# Mutations in a minibinder against a Bacteroidota N-acetyltransferase

The target is an N-acetyltransferase from Bacteroidota.

Target sequence: MNASLSIRKVEKRDEPYLAAIIRAVFEEHNAPKKGTVYSDPTTDYLYDLFENADSILWVAEWNQQLVGCCGVYPTEGLPIKTAELVKFYISPNARGFGIGKQLIKKSIASAKEMGYEKLYLESMPQFSKAVDFYNRLGFKSLEKAMGNSGHTSCSIWMLLSLETLED

Starting minibinder: MTKEEMRAVLEAAVEFYRETGQDQNPAVAAVLRDAVENPFRDEEAFRRFIRRLGRAQSPRHAI

The two are predicted to dock like this:
């Protein structure tokens, strides 16, 4: 009962803390640093990256600390009225408390409010627990990528139909 | 941000996308070339550069 969880839109002041969370997640999984999000300069500027009407990035504050994020982005090459679920990261010490579920549900609700009909995501086998989580939320696996698939590091592609969700 | 800090980010971006081969993507190459040829006048120009890069390379999902 004493947990203080707040989910709000990203603010400029969040940028260094979000970058730190993302890099800590990569280090936790011993994920490659070179050529990945870890080393991408845009990782340090997520407020700026999501500064447009067709995207949104939610952040979670828990006990007055940023602990995660999740957002919706109009990735190029996707079918009409389809957006991508992006930047889903949770600090290791904040997992297992339902925060990730709340972040994704907030992102799904935002996508519906913005008029999207489907949400697409890409993931990697290294994050297999997340794949199970996406399945429980109603995402279904695809046999190949949608949109511009210039990123060869992802081999898991999933899609959620927003029109059939009851929540 | 100072202009020196913004230029440092641009230099880091040029190096990163060269190392990953993403500078072969015409959209990414165009964003980088424009930024090199038109030094950032202010932070708004820098923020536009970040937004254009994100659109050109597509976001990546993790976890």
């Amino acid at each position: 009962m004493n947990a203080s969880l707040s989910i709000r839109k990203v603010e400029k002041r969040d940028e260094p803390y979000l970058a730190a969370i993302i890099r800590a997640v990569f280090e936790e999984h011993n994920a490659p640093k070179k050529g990945t999000v870890y080393s991408d300069p845009t990782t340090d500027y997520l407020y700026d990256l999501f500064e447009n009407a067709d995207s949104i990035l939610w952040v979670a504050e828990w006990n007055q600390q940023l602990v995660g994020c999740c957002g919706v982005y109009p990735t190029e090459g996707l079918p009409i009225k389809t957006a991508e679920l992006v930047k889903f990261y949770i600090s290791p010490n904040a997992r297992g408390f339902g925060i990730g579920k709340q972040l994704i549900k907030k992102s799904i609700a935002s996508a519906k409010e913005m008029g999207y009909e489907k949400l697409y995501l890409e993931s990697m086998p290294q994050f297999s627990k997340a794949v199970d989580f996406y399945n429980r939320l109603g995402f279904k696996s695809l046999e190949k990528a949608m949109g511009n698939s210039g990123h060869t590091s992802c081999s898991i592609w999933m899609l959620l139909s927003l029109e059939t969700l009851e929540d | 941000m100072t202009k020196e800090e913004m230029r440092a980010v641009l230099e880091a971006a040029v190096e990163f996308y060269r190392e990953t081969g993403q500078d072969q993507n015409p959209a990414v190459a165009a964003v980088l070339r424009d930024a090199v040829e038109n030094p950032f006048r202010d932070e708004e120009a820098f923020r536009r550069f970040i937004r254009r890069l994100g659109r050109a390379q597509s976001p990546r999902h993790a976890i």

All structures here are computed, and every statement about binding rests on prediction rather than measurement.

## Round 1: Q22S/I63V

Binder Gln22, in a loop, has no stable contact, while the C-terminal Ile63 packs against target Phe88, Phe127 and Ala130. Q22S/I63V is modeled to leave binding essentially unaffected and is not kept. Ser22 also makes no stable contact. The shorter Val63 retains only Phe88 but adds a backbone hydrogen bond to it, which may offset the lost packing.

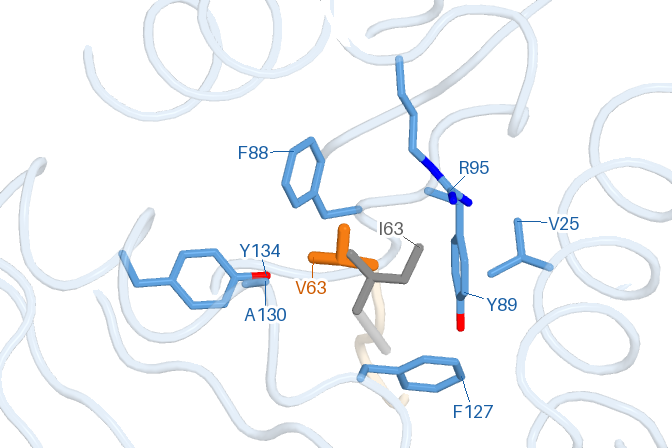
I63V near target Phe88, Phe127 and Ala130, with the old side chain gray, the new one orange and target residues blue. Throughout, dashed lines are the polar contacts of just the one model drawn; some don't hold up in repeat predictions, and the text doesn't count them.

## Round 2: Q57I/A62V

In the binder's C-terminal tail, Gln57 hydrogen-bonds to target Asp40 and Ala62 rests on target Tyr89. When Q57I/A62V is applied, binding should persist largely unchanged, so neither mutation is retained. Ile57 cannot make the side-chain hydrogen bond, while Val62 packs against target Leu85, Val86, Phe88, Leu121 and Tyr134. The loss and gain may cancel.

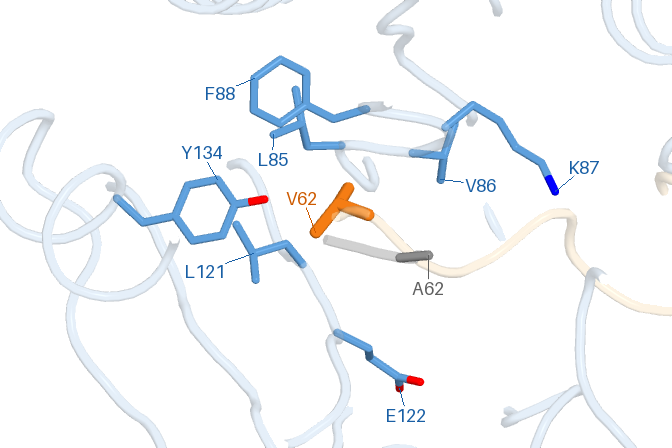
A62V with target Leu85, Val86, Phe88, Leu121 and Tyr134.

## Round 3: R60F

Arg60, in the binder's tail, packs against target Val37 and His151 and hydrogen-bonds to the latter. As a result of R60F, predicted affinity decreases, and the mutation is dropped. Phe60 only grazes the target, and binder Pro59 loses its packing on target Tyr73. A purely nonpolar ring probably suits these partly polar surroundings poorly.

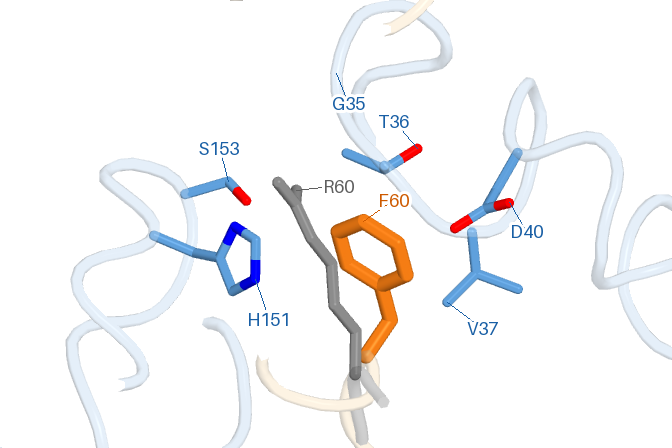
R60F with target Gly35, Thr36, Val37, Asp40 and His151.

## Round 4: H61E/I63S

Binder His61 packs against target Leu85, Val86, Leu121 and Glu122 and hydrogen-bonds to Tyr134 and the Leu85 backbone. Binder Ile63 lies against target Phe88, Phe127 and Ala130. In the modeled complex, H61E/I63S is roughly affinity-neutral and is not adopted. Glu61 moves to target Val37, Met124 and Cys154, while Ser63 hydrogen-bonds with Phe88 and Tyr134. The tail appears able to trade one arrangement for another.

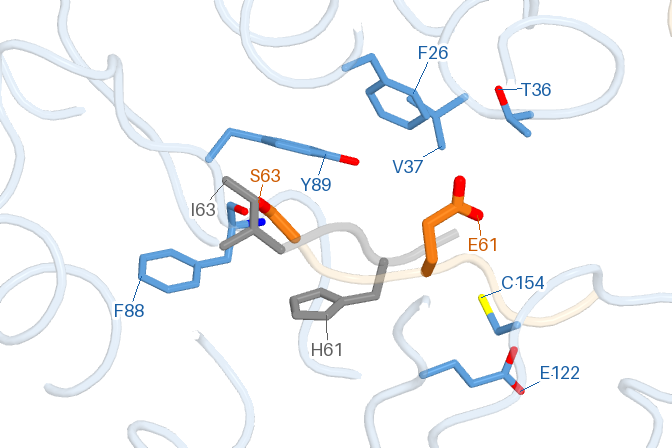
H61E/I63S with target Val37, Phe88, Tyr89, Glu122 and Cys154.

## Round 5: A12R/R60H

Ala12, on the binder's first helix, just brushes target Pro41, and binder Arg60 contacts target Val37 and His151. A12R/R60H is predicted to perform better than the best design so far, and both mutations carry forward. Arg12 packs on Pro41 and forms a salt bridge with target Asp44, despite the like charge of nearby target Arg23. His60 sits loosely by target Glu122, Ser149 and Cys154. Either the added contacts or the rearranged tail could account for the gain.

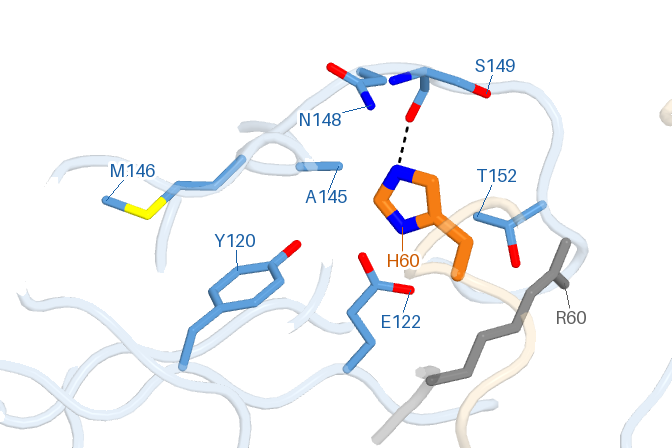
R60H with target Tyr120, Glu122, Asn148 and Ser149, the old binder laid onto the new pose.

## Round 6: P59R

Binder Pro59 now makes only glancing contact with target Thr75 and Glu84. When P59R is introduced into the best design so far, predicted binding improves, and the mutation is kept. Arg59 reaches target Glu122, Ser149 and Thr152 and hydrogen-bonds to the Asn148 backbone. Binder His60 also settles against target Tyr73 and Thr75. Replacing the rigid proline probably lets the tail reseat while supplying a long hydrogen-bond donor.

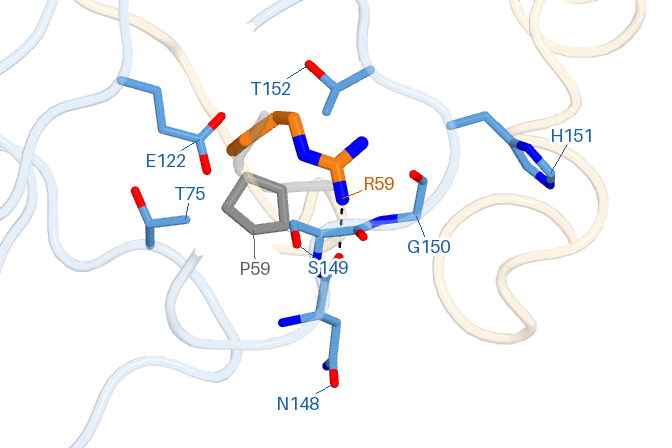
P59R with target Thr75, Glu122, Asn148, Ser149 and Thr152.

## Round 7: I50Y/H60Q

Ile50, on the binder's third helix, packs against target Tyr45, Asp48 and Leu49. Binder His60 lies against target Tyr73, Thr75 and Val86. The modeled I50Y/H60Q variant appears to impair binding severely and is discarded. Its placement on the target is too uncertain to read contacts from. Tyrosine may be too bulky for the site that holds Ile50, but the loss of His60 could also be responsible.

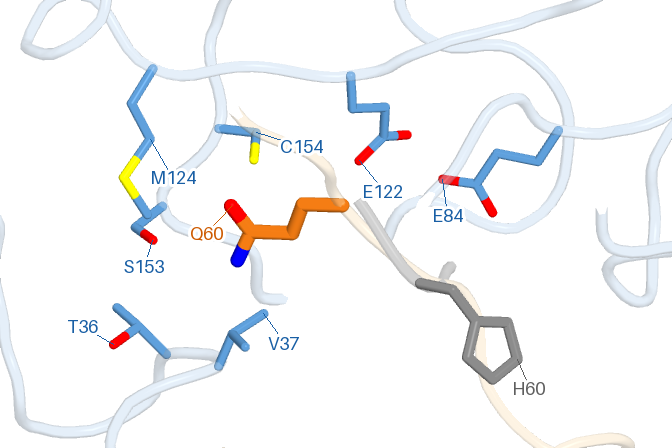
H60Q with target Val37, Glu84, Glu122 and Met124, the variant laid onto the earlier design's pose.

## Round 8: V36T

Val36, on the binder's second helix, has no lasting contact with the target. With V36T applied, binding should stay about the same, and the mutation is not kept. Thr36 is likewise off the interface, and its similar shape probably disturbs little.

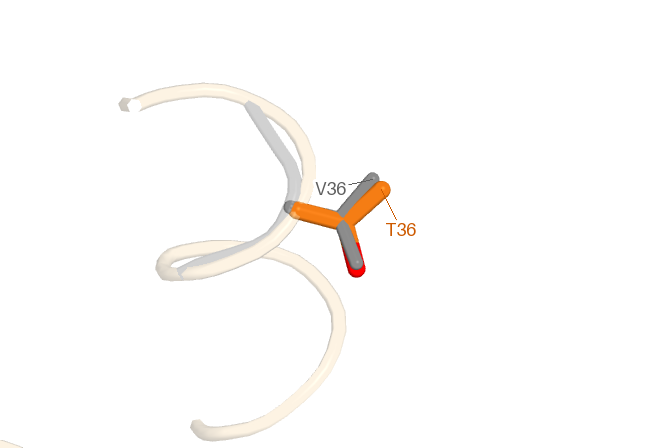
V36T, with no target residue close enough to draw.

## Round 9: R51Y

Arg51, on the binder's third helix, forms a salt bridge with target Glu51. R51Y lowers the computed affinity and is set aside. Tyr51 packs on target Asn52 instead. Binder Arg55 gains a salt bridge with target Asp54, but this apparently does not make up for the lost charge pair.

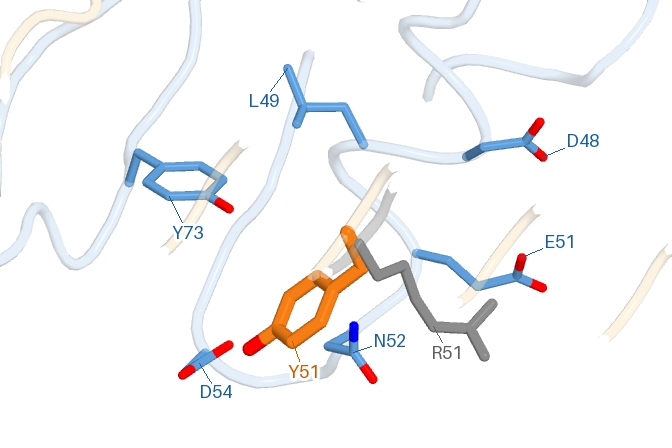
R51Y with target Asp48, Glu51, Asn52 and Asp54.

## Round 10: R47M/I63V

Binder Arg47, on the third helix, packs against target Asp48. Binder Ile63 now touches target Val25, Phe88, Tyr89 and Phe127. R47M/I63V is predicted to be strongly affinity-reducing and is not retained. Met47 still packs on Asp48, and Val63 loses only Val25, so the contacts do not explain so large a drop. Removing a positive charge beside an acidic surface may matter, especially as I63V was tolerated in round 1, though with the tail seated differently.

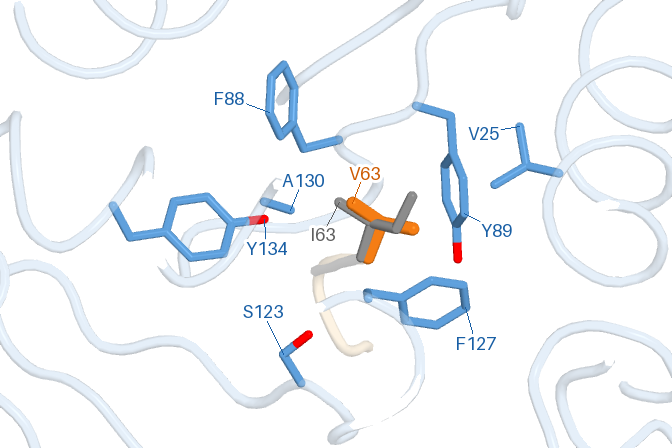
I63V with target Val25, Phe88, Tyr89 and Phe127.

## Round 11: S58T/H61D

In the binder's tail, Ser58 hydrogen-bonds to the backbone of target Asn148. Binder His61 packs against target Val37, Glu122 and Cys154 and makes backbone hydrogen bonds to Glu84 and Lys87. Against the target, S58T/H61D is expected to outperform the best design so far, and both mutations carry forward. Thr58 packs on target Glu76 and Asn148. Asp61 forms a salt bridge with target Lys87 despite the nearby Glu84, and binder His60 gains a hydrogen bond to Glu84. The charge pair plausibly helps, but neither mutation is tested alone.

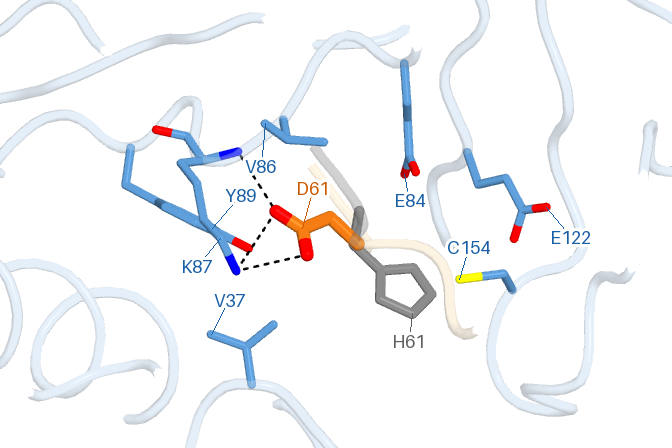
H61D with target Glu84, Val86, Lys87 and Glu122.

## Round 12: F16V/F46L

Phe16, on the binder's first helix, covers target Gly35, Thr36, Ser39, Asp40 and Pro41. Phe46, on the third helix, packs against target Tyr45. Once F16V/F46L is introduced, predicted binding declines, and the pair is dropped. Val16 reaches only Ser39, Leu46 has no stable contact, and binder Met1 also leaves Tyr45. The smaller side chains probably cover too little surface, though their separate effects are unknown.

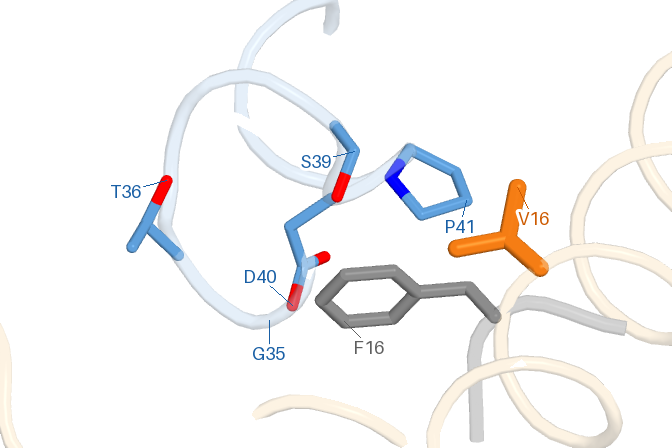
F16V with target Gly35, Thr36, Ser39, Asp40 and Pro41.

## Round 13: F16A/R51K

Binder Phe16 spans the target surface from Gly35 to Pro41, and binder Arg51 pairs with target Glu51. In the model, F16A/R51K appears to impair binding greatly, and it is discarded. Lys51 preserves the salt bridge, whereas Ala16 scarcely reaches target Ser39. The missing ring is the likelier cause, in line with round 12, although lysine may contribute.

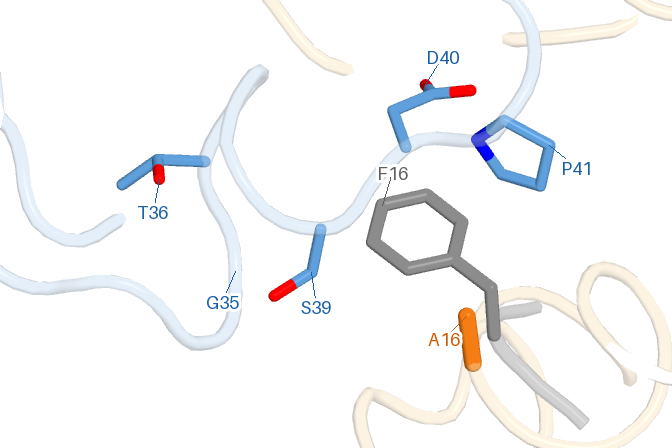
F16A with target Gly35, Thr36, Ser39, Asp40 and Pro41.

## Round 14: R12K

Binder Arg12 packs on target Pro41, hydrogen-bonds to the Ser39 backbone and forms a salt bridge with Asp44, with target Arg23 close by. Under R12K, binding should remain much as it is, and arginine stays. Lys12 keeps only a light touch on Pro41. Arginine's specific contacts therefore seem dispensable, perhaps because repulsion from Arg23 offsets them.

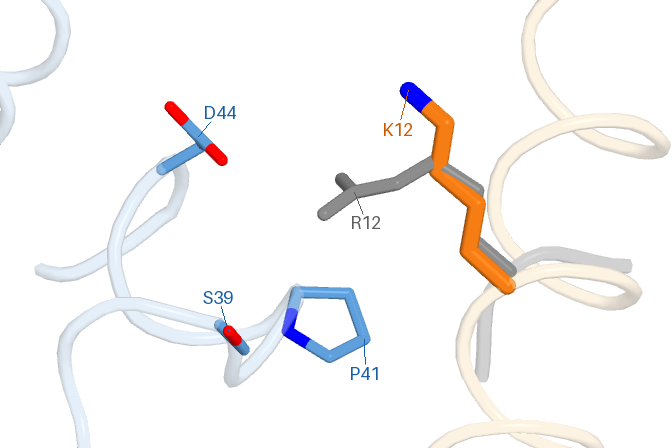
R12K with target Ser39, Pro41 and Asp44.

## Round 15: A62M

Ala62, in the binder's tail, makes a backbone hydrogen bond to target Tyr89. With A62M, predicted affinity holds, and the mutation is not adopted. Met62 keeps that bond and adds packing on target Glu122, Ser123 and Met124. As with valine in round 2, the extra bulk fits without an evident benefit.

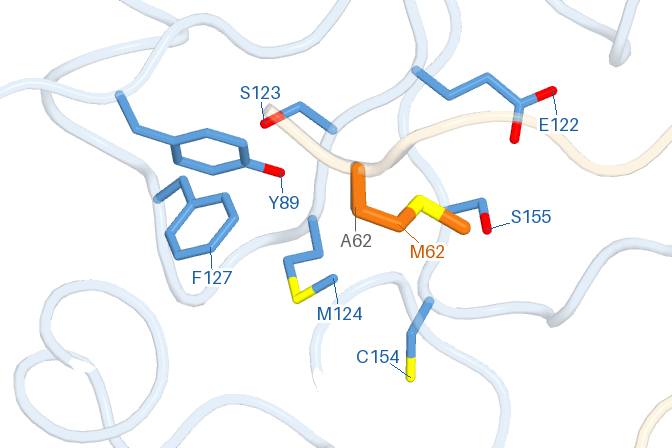
A62M with target Tyr89, Glu122, Ser123 and Met124.

## Round 16: F16Y

The ring of binder Phe16 lies over target Gly35, Thr36, Ser39, Asp40 and Pro41. F16Y is computed to be about affinity-neutral, so phenylalanine remains. Tyr16 keeps the same packing except on Thr36. Together with the valine and alanine variants, this suggests that the aromatic ring matters and the hydroxyl adds little.

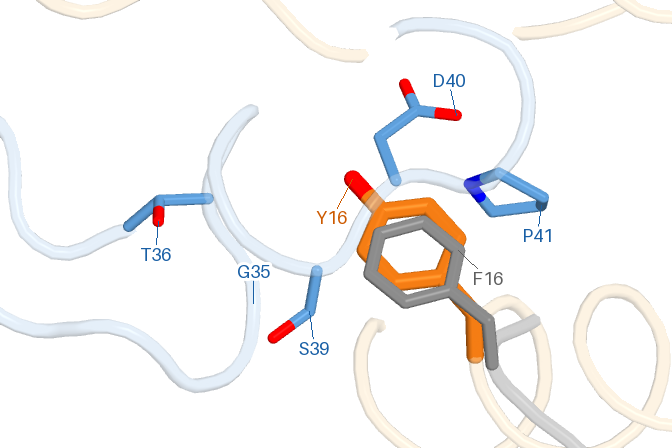
F16Y with target Gly35, Thr36, Ser39, Asp40 and Pro41.

## Round 17: L53Q

Leu53, on the binder's third helix, only skims target Thr42. L53Q is predicted to perform far worse than the best design so far and is not kept. Gln53 has no stable target contact, while binder Arg59 and His60 lose their hydrogen bonds to the target Gly35 backbone and the Glu84 side chain, respectively. The small direct loss does not explain the drop. Leucine may instead support the helix packing that positions the tail.

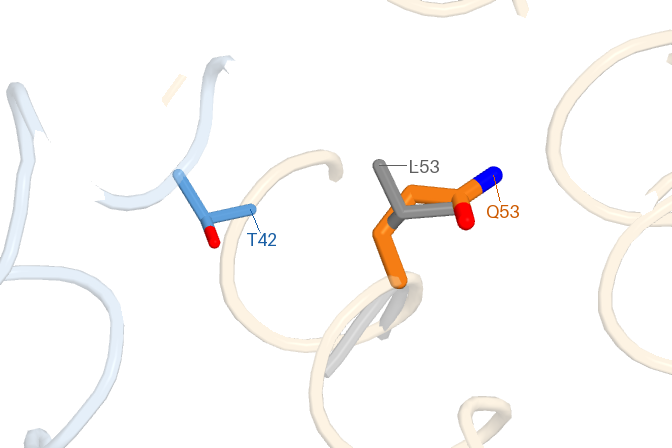
L53Q with target Thr42.

## The final design and what the target favors

The best design overall comes from round 11 and carries A12R/S58T/P59R/R60H/H61D. It is predicted to bind far better than the starting design, with a confidently modeled interface.

Final minibinder: MTKEEMRAVLERAVEFYRETGQDQNPAVAAVLRDAVENPFRDEEAFRRFIRRLGRAQTRHDAI

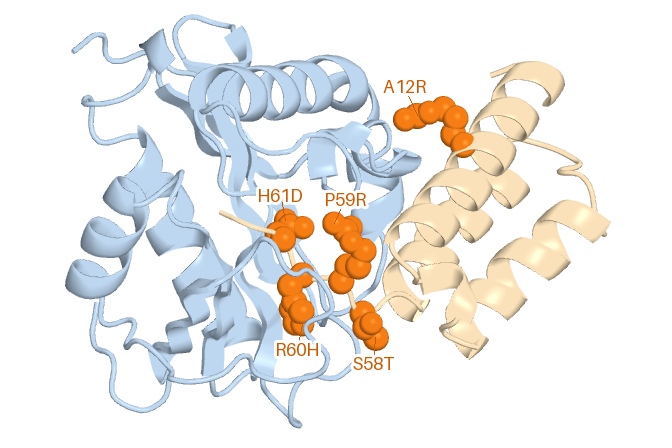
The final complex, with the target pale blue, the binder pale orange and side chains that differ from the start as orange spheres.

On the binder's helices, the predictions favor an aromatic ring at position 16, over target Gly35 to Pro41, and nonpolar Phe46 and Ile50 against target Tyr45. They favor positive charge at position 51, opposite target Glu51, and possibly at 47, beside target Asp48. Position 53 prefers leucine to glutamine despite its slight contact, while position 12 accepts arginine or lysine.

In the tail, the predictions favor polar side chains at positions 58 to 61: threonine by target Glu76 and Asn148, arginine in place of proline, histidine by target Glu84 and aspartate against target Lys87. Of these, only Arg59 is tested alone. Ile63 fills a hydrophobic site around target Leu85, Phe88 and Leu121, although smaller residues are tolerated in early rounds, and added bulk at 62 brings no predicted gain.

The predictions argue against R51Y, L53Q and R60F, each unfavorable on its own. Small side chains at 16, along with F46L, R47M, I50Y and H60Q, also warrant caution, though the evidence against them comes only from paired mutations.